# Editing a nanobody against an XRE family transcriptional regulator

A methionine set in a helix was the most distinctive residue of this site, a flexible, greasy side chain on a surface it shared with leucines, a valine and several asparagines. The target was an XRE family transcriptional regulator from Eubacteriales, or possibly one domain of it, and the binder was a nanobody. Every structure and every effect on binding described here was computed, and none was measured.

Target sequence: MITIKANLLKGKRALNGLTQKNIAEMIGVSEKTYNHKEAGKIKFKVDEIILLSSVFNLNISEINKIFFNNKLPNV

Starting nanobody: EVQLVESGGGLVQPGGSLTLSCAASGFSLSNSRVAWYRQAPGKKRELVAYINTNGFPQYMKSVKGRFTISRDNAKNSVYLQMNSLRAEDTAVYYCAAKEPGGSFDYWGQGTLVTVSS

The predicted pose of the binder on its target:
Amino acid sequence: MITIKANLLKGKRALNGLTQKNIAEMIGVSEKTYNHKEAGKIKFKVDEIILLSSVFNLNISEINKIFFNNKLPNV
Amino acid sequence: EVQLVESGGGLVQPGGSLTLSCAASGFSLSNSRVAWYRQAPGKKRELVAYINTNGFPQYMKSVKGRFTISRDNAKNSVYLQMNSLRAEDTAVYYCAAKEPGGSFDYWGQGTLVTVSS
């Protein structure tokens, strides 16, 4: 089981000046659903992770840390 | 003096196009995240388009496929190309820039776009 780093994700969103409502609209979910995803209560889909990584300009190390708890191999 | 100045607004017919410009002075946009917002009469200001420091664009649903945001770091400017304009796009358009680390939010004074027959 992989638990996201919720505080790091929240920090990245805030540093980009985006609200949860902004992100929810970008990925096509309700604001409530995004809030639960950001808190780690609901899993992100792979395409959502890819989109957020681009929006927040994350490198592969940051993606691994935030979304995969550093469990991706050889990164 | 730090400024963002929007330009390119005006009156246009439905289906028409406009290009808005956002020029920065007193600071570099190359390390800033830039967003376009708009505010229609009687409505809350809303995000329209966003571009990160690497040039990745993102659009709200109401404008996706019609608007294009771009940056030109050499000219210290960001642009919003608006195509297939509709009456509901009528608003004052603002650009906003946020430096890395979130220390400053800079806003322009806005440029009026009117879409009317």

Each step edited the parent sequence, meaning the best design up to that point. Edited residues always belonged to the nanobody, whose binding loops are called CDR1, CDR2 and CDR3.

## Step 1: Position 33

The first edit changed arginine 33 to glutamine in CDR1. The starting nanobody could not be placed reliably on the target, so Arg33 had no contacts to assign. The variant scored about level with the parent sequence and was set aside. Removing the positive charge left the placement unresolved.

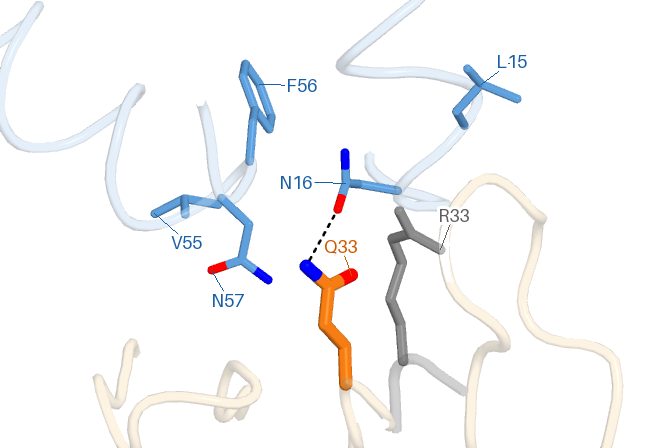
Arginine 33 to glutamine, with the old side chain gray, the new one orange, and target residues Leu15, Asn16, Val55, Phe56 and Asn57 blue. In every panel, a dashed line is a polar contact in that particular model; the text counts only contacts that most of the models share.

## Step 2: Position 99

In CDR3, glutamate 99 to glycine removed an acidic side chain whose partners were likewise unknown. The result was essentially a tie, and the parent sequence stood. A more flexible, less acidic loop still gave no trustworthy complex.

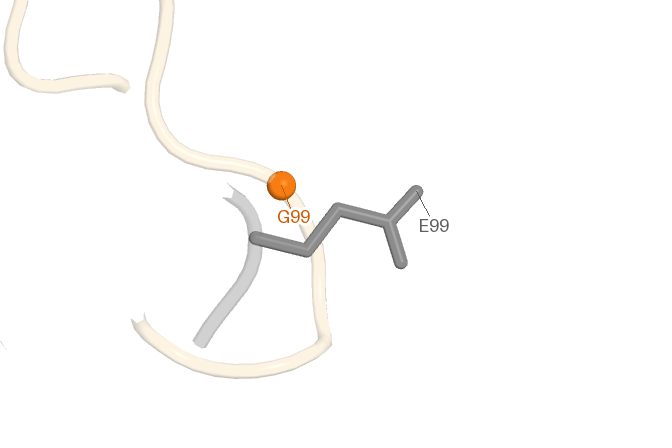
Glutamate 99 to glycine, with no target residue near enough to draw.

## Step 3: Positions 33 and 56

Arginine 33 to histidine came with phenylalanine 56 to tryptophan in CDR2, neither old residue having defined contacts. The pair scored on a par with the parent sequence and was not kept. His33 grazed the target's Val55 and Asn57, and Trp56 rested against its Ser54, but these contacts brought no predicted advantage.

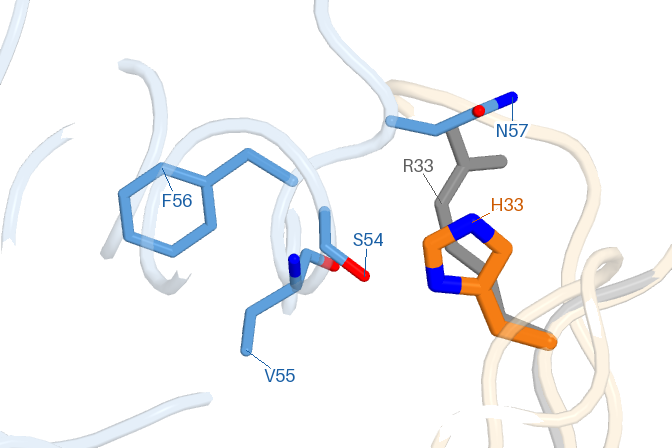
Arginine 33 to histidine near target Ser54, Val55, Phe56 and Asn57, with the old binder superposed on the new pose.

## Step 4: Position 58

Glutamine 58 to alanine trimmed a polar CDR2 side chain, also without assignable contacts, to a methyl group. This design scored far above the parent sequence and replaced it.

The nanobody now had a defined position, with Ala58 against the target's Met26. My reading was that a small, nonpolar side chain let CDR2 settle close to the methionine, whereas glutamine needed more room and brought an amide that was costly to bury.

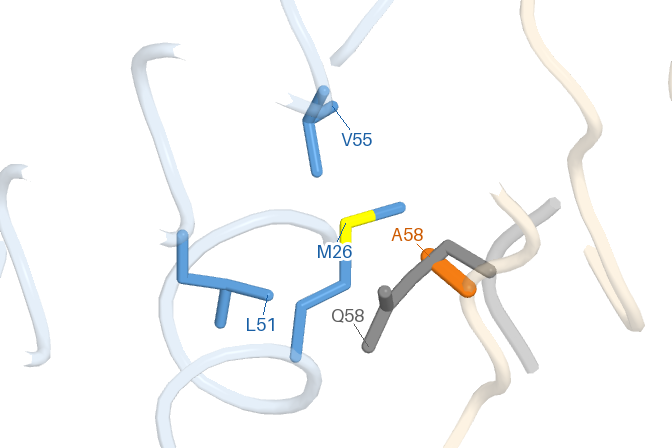
Glutamine 58 to alanine beside target Met26, Leu51 and Val55.

## Step 5: Position 103

Serine 103 to leucine enlarged a CDR3 residue that had no consistent contact with the target. The variant scored about even with the parent sequence, so serine stayed. Leucine found no regular partner either, and the neighboring binder residue Phe104 lost its contact with target Gly17, apparently at little cost.

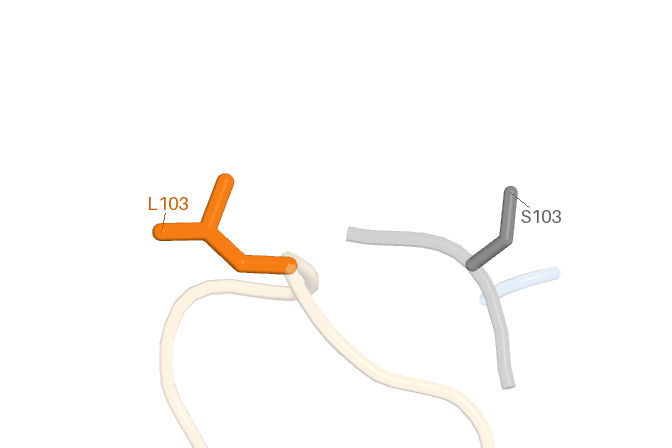
Serine 103 to leucine, with the old binder superposed on the new pose and no target residue within drawing range.

## Step 6: Positions 31 and 98

This step combined asparagine 31 to aspartate in CDR1 with lysine 98 to arginine in CDR3. Asn31 had no stable contact, while Lys98 lay against target Leu15 and Asn16 and hydrogen-bonded to the Leu15 backbone. Together the edits scored above the parent sequence, and both were carried forward.

Arg98 hydrogen-bonded to the target backbone at Ala14 and Leu15 and lay along Asn16 and Gly17. Asp31 remained unengaged, and the binder's Phe104 left target Gly17. Arginine's broad guanidinium group suits the carbonyls left exposed where a helix ends, which made it the likelier contributor, although the paired edits could not establish that.

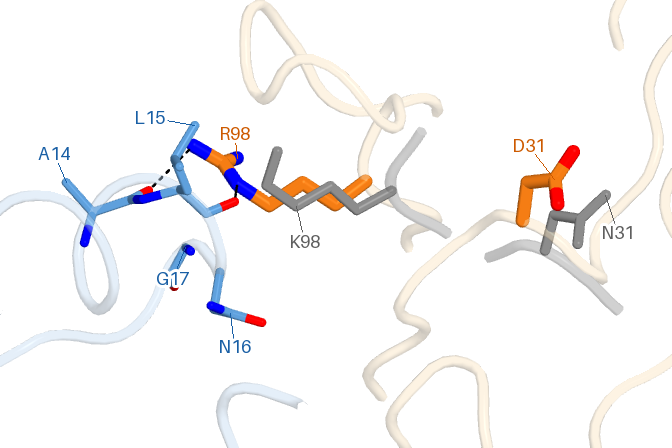
Lysine 98 to arginine and asparagine 31 to aspartate, with target Ala14, Leu15, Asn16 and Gly17.

## Step 7: Position 50

Tyrosine 50 to valine altered a CDR2 residue that hydrogen-bonded to target Asn16 and leaned on Leu18 and Val55. It scored far below the parent sequence and was dropped.

Val50 only brushed target Met26. Elsewhere, the binder's Arg33 lost its hydrogen bond to the target's Leu15 backbone, binder Phe56 parted from target Val55, and the binder's Lys61 backbone lost its bond to target Glu25. Such scattered losses suggested that the tyrosine helped seat the whole interface, with a reach valine could not match.

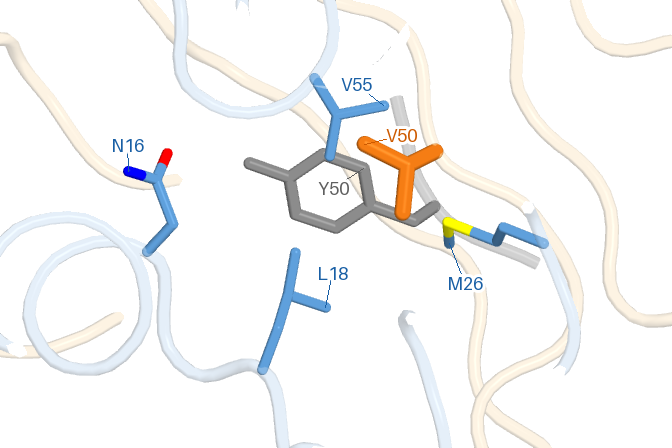
Tyrosine 50 to valine among target Asn16, Leu18, Met26 and Val55.

## Step 8: Positions 58 and 98

Alanine 58 to glutamine and arginine 98 to lysine restored the starting residues at these positions. Ala58 had touched target Met26, and Arg98 had engaged the target from Ala14 to Gly17. Scoring far below the parent sequence, the combination was discarded.

Gln58 contacted target Met26 and Val55, so touching more of the target did not guarantee a better design. Lys98 lay against target Leu15 and Asn16 without the backbone hydrogen bonds. The damage could not be divided between the edits, but Asp31, the only remaining change from the start, evidently could not sustain the gains alone.

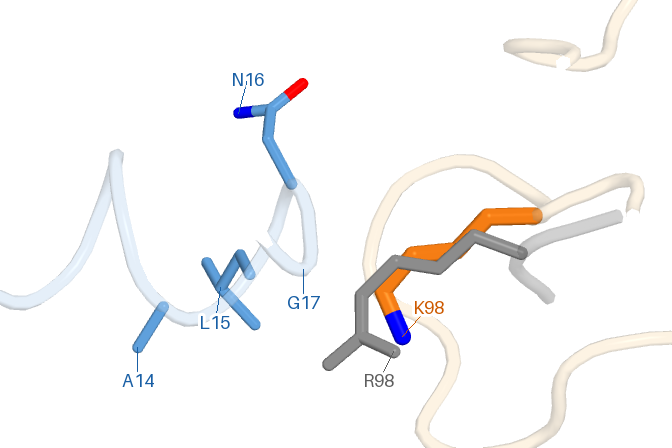
Arginine 98 to lysine beside target Ala14, Leu15, Asn16 and Gly17.

## Step 9: Position 58

Alanine 58 to lysine placed a long, charged side chain where the methyl group had met target Met26. The design scored far below the parent sequence, which kept its alanine. The nanobody could no longer be positioned with confidence. As with glutamine, length and polarity probably fitted poorly against this hydrophobic patch.

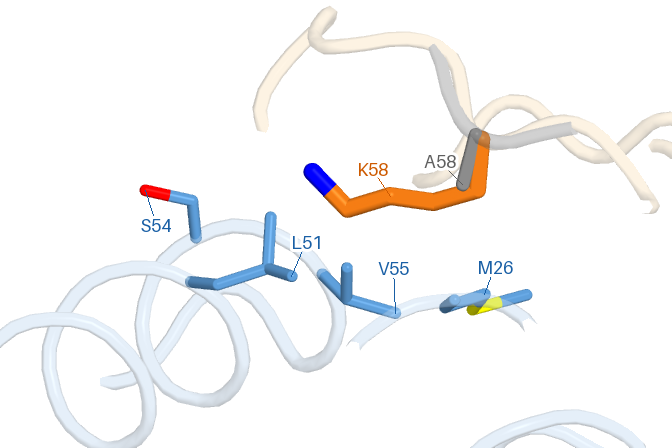
Alanine 58 to lysine near target Met26, Leu51, Ser54 and Val55, with the variant superposed on the earlier design's pose.

## Step 10: Positions 59 and 98

Tyrosine 59 to valine in CDR2 accompanied arginine 98 to glutamate. Tyr59 had only skimmed target Met26, while Arg98 had bonded to the target's Ala14 and Leu15 backbone. This pair scored far below the parent sequence and went no further.

Val59 still skimmed the methionine, but Glu98 kept just a glancing contact with target Leu15, and the binder's Lys61 backbone lost its bond to target Glu25. A carboxylate cannot donate hydrogen bonds to carbonyls, which plausibly explained part of the loss. Removing the aromatic ring at position 59 may also have mattered.

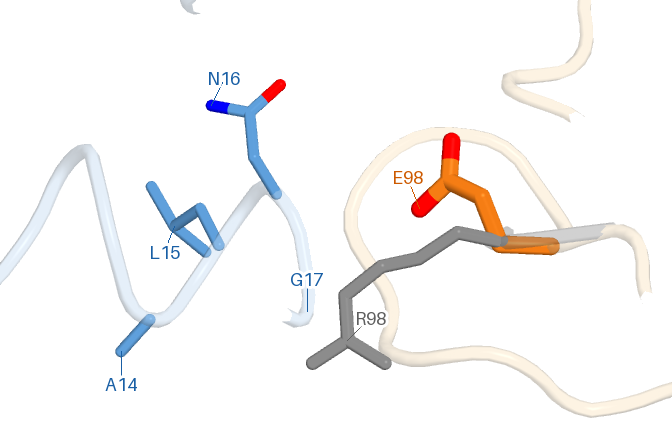
Arginine 98 to glutamate with target Ala14, Leu15, Asn16 and Gly17.

## Step 11: Position 101

Glycine 101 to valine added a branched side chain where CDR3 lightly touched target Leu15. The variant scored below the parent sequence, and glycine was retained. Val101 made no persistent target contact. So faint a lost contact hardly explained the result, but the loop may have needed a backbone conformation that glycine adopts more easily.

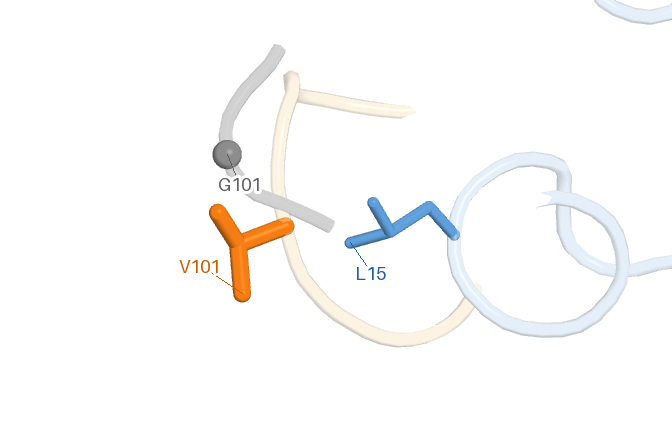
Glycine 101 to valine near target Leu15.

## Step 12: Positions 98 and 101

Arginine 98 to phenylalanine and glycine 101 to lysine changed both the residue bonded to the target's Ala14 and Leu15 backbone and the one grazing its Leu15. They scored below the parent sequence, and neither was adopted. Phe98 and Lys101 both lacked stable target contacts. The ring offered no hydrogen-bond donor, and a positive charge farther along the loop seemed no substitute, though the separate effects were unresolved.

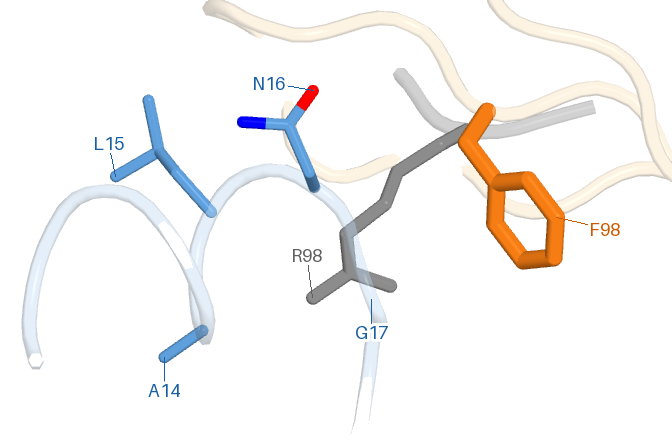
Arginine 98 to phenylalanine alongside target Ala14, Leu15, Asn16 and Gly17.

## Step 13: Positions 50 and 58

Tyrosine 50 to phenylalanine was paired with alanine 58 to asparagine. On the target, Tyr50 had engaged Asn16, Leu18 and Val55, and Ala58 had met Met26. The resulting design scored far below the parent sequence and was rejected.

No dependable complex emerged, so the new contacts could not be read. Losing the tyrosine hydroxyl, bringing an amide up to the methionine, or both could have been responsible.

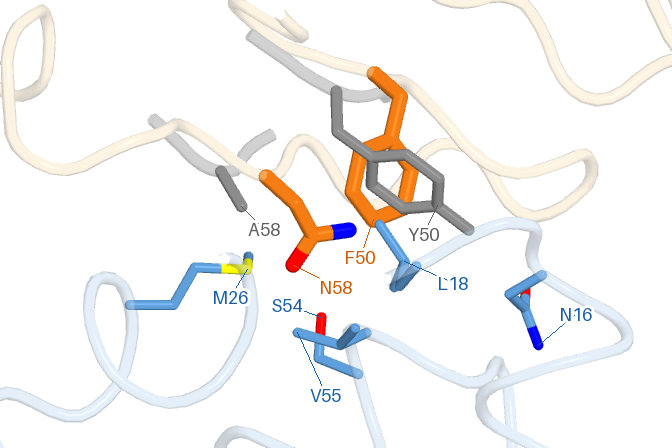
Tyrosine 50 to phenylalanine and alanine 58 to asparagine, with target Asn16, Leu18, Met26, Ser54 and Val55.

## Step 14: Position 98

Arginine 98 to threonine, made alone, shortened the side chain that bonded to the target backbone at Ala14 and Leu15 and lay over Asn16 and Gly17. Threonine scored below the parent sequence, so arginine remained.

Thr98 held no lasting target contact, and the return of binder Phe104 to target Gly17 did not make up the difference. This edit isolated position 98 and supported the idea that arginine's reach and hydrogen-bond donors were useful there.

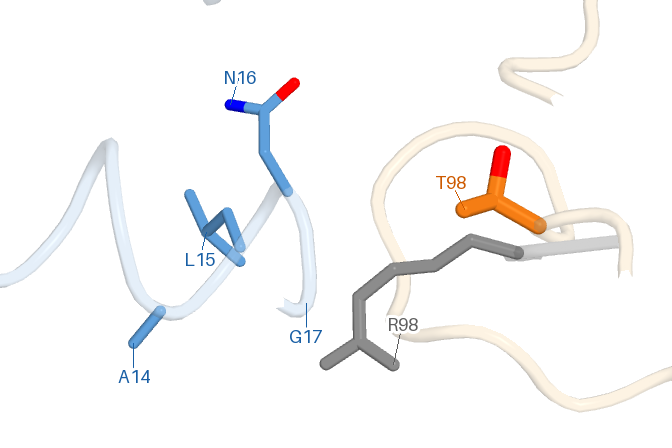
Arginine 98 to threonine near target Ala14, Leu15, Asn16 and Gly17.

## Step 15: Positions 50 and 52

Tyrosine 50 to phenylalanine came this time with asparagine 52 to threonine, also in CDR2. Tyr50 had hydrogen-bonded to target Asn16, and Asn52 to the backbone of target Ser54. The variant scored far below the parent sequence and was left behind.

Phe50 still sat against target Asn16, Leu18 and Val55, and Thr52 also contacted that valine, but neither kept its predecessor's hydrogen bond. The binder's Arg33 lost its bond to the target's Leu15 backbone as well. Packing alone appeared insufficient here, although neither edit could be singled out.

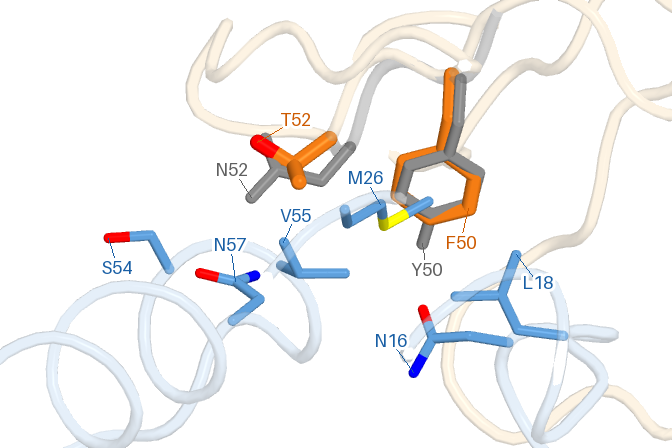
Tyrosine 50 to phenylalanine and asparagine 52 to threonine, with target Asn16, Leu18, Met26, Ser54, Val55 and Asn57.

## Step 16: Positions 100 and 103

Proline 100 to threonine and serine 103 to leucine changed CDR3 residues with no consistent target contacts. The combination scored above the parent sequence and took its place.

Thr100 remained without a regular partner, and Leu103 just reached target Leu15, so the contacts did not explain the gain. Leucine alone had made no difference on an earlier parent sequence in step 5. Removing proline may have let the loop rearrange, but that edit was never tried by itself.

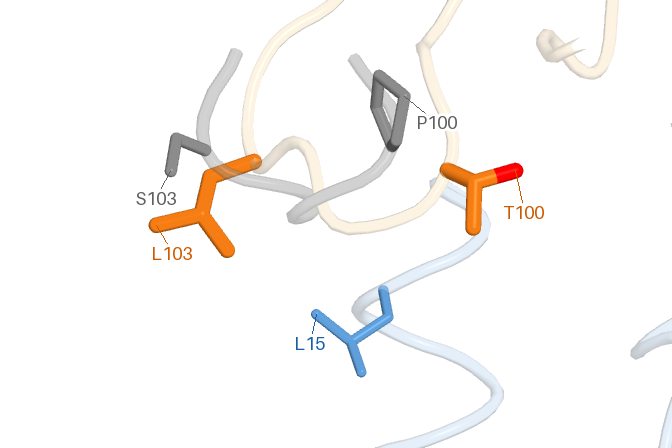
Serine 103 to leucine and proline 100 to threonine, with target Leu15.

## The resulting design

The best design came from step 16. It carried Asp31, Ala58, Arg98, Thr100 and Leu103 and scored far above the starting nanobody, with a moderately confident predicted interface.

Final nanobody: EVQLVESGGGLVQPGGSLTLSCAASGFSLSDSRVAWYRQAPGKKRELVAYINTNGFPAYMKSVKGRFTISRDNAKNSVYLQMNSLRAEDTAVYYCAARETGGLFDYWGQGTLVTVSS

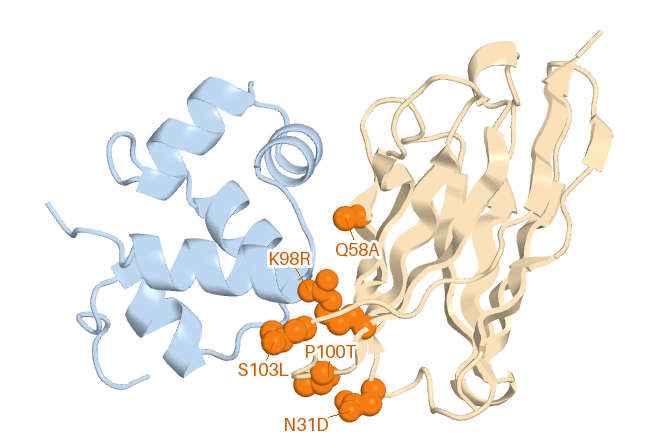
The whole final complex, with the target pale blue, the binder pale orange, and side chains that differ from the start as orange spheres.

## What the predictions favored

The predictions favored a closely fitted CDR2, with a small, nonpolar alanine at position 58 against target Met26. At position 50 they favored tyrosine, which in the final model lay on target Leu18 and Val55 and hydrogen-bonded to Asn16 and the Val55 backbone. In CDR3 they favored arginine at position 98, long enough to bond to the target backbone at Ala14 and Leu15, along with glycine at 101 and the pairing of Thr100 with Leu103.

Other modelled contacts were less well tested. The binder's Arg33 and Asn52 bonded to the target backbone at Asn16 and Ser54, respectively, and its Thr53 and Asn54 bonded to target Asn57. Binder Phe56 covered target Leu51, Ser54 and Val55. From the nanobody framework, Leu47 met target Asn22, Met60 lay across target Asn22, Glu25 and Met26, and the Lys61 backbone bonded to target Glu25.

For predicted binding, the changes to avoid were larger polar or charged residues at position 58, edits that stripped the hydrogen bonds from positions 50 and 52 together, a small residue in place of Tyr50, added bulk at 101, and side chains at 98 unable to reach and bond to the target backbone.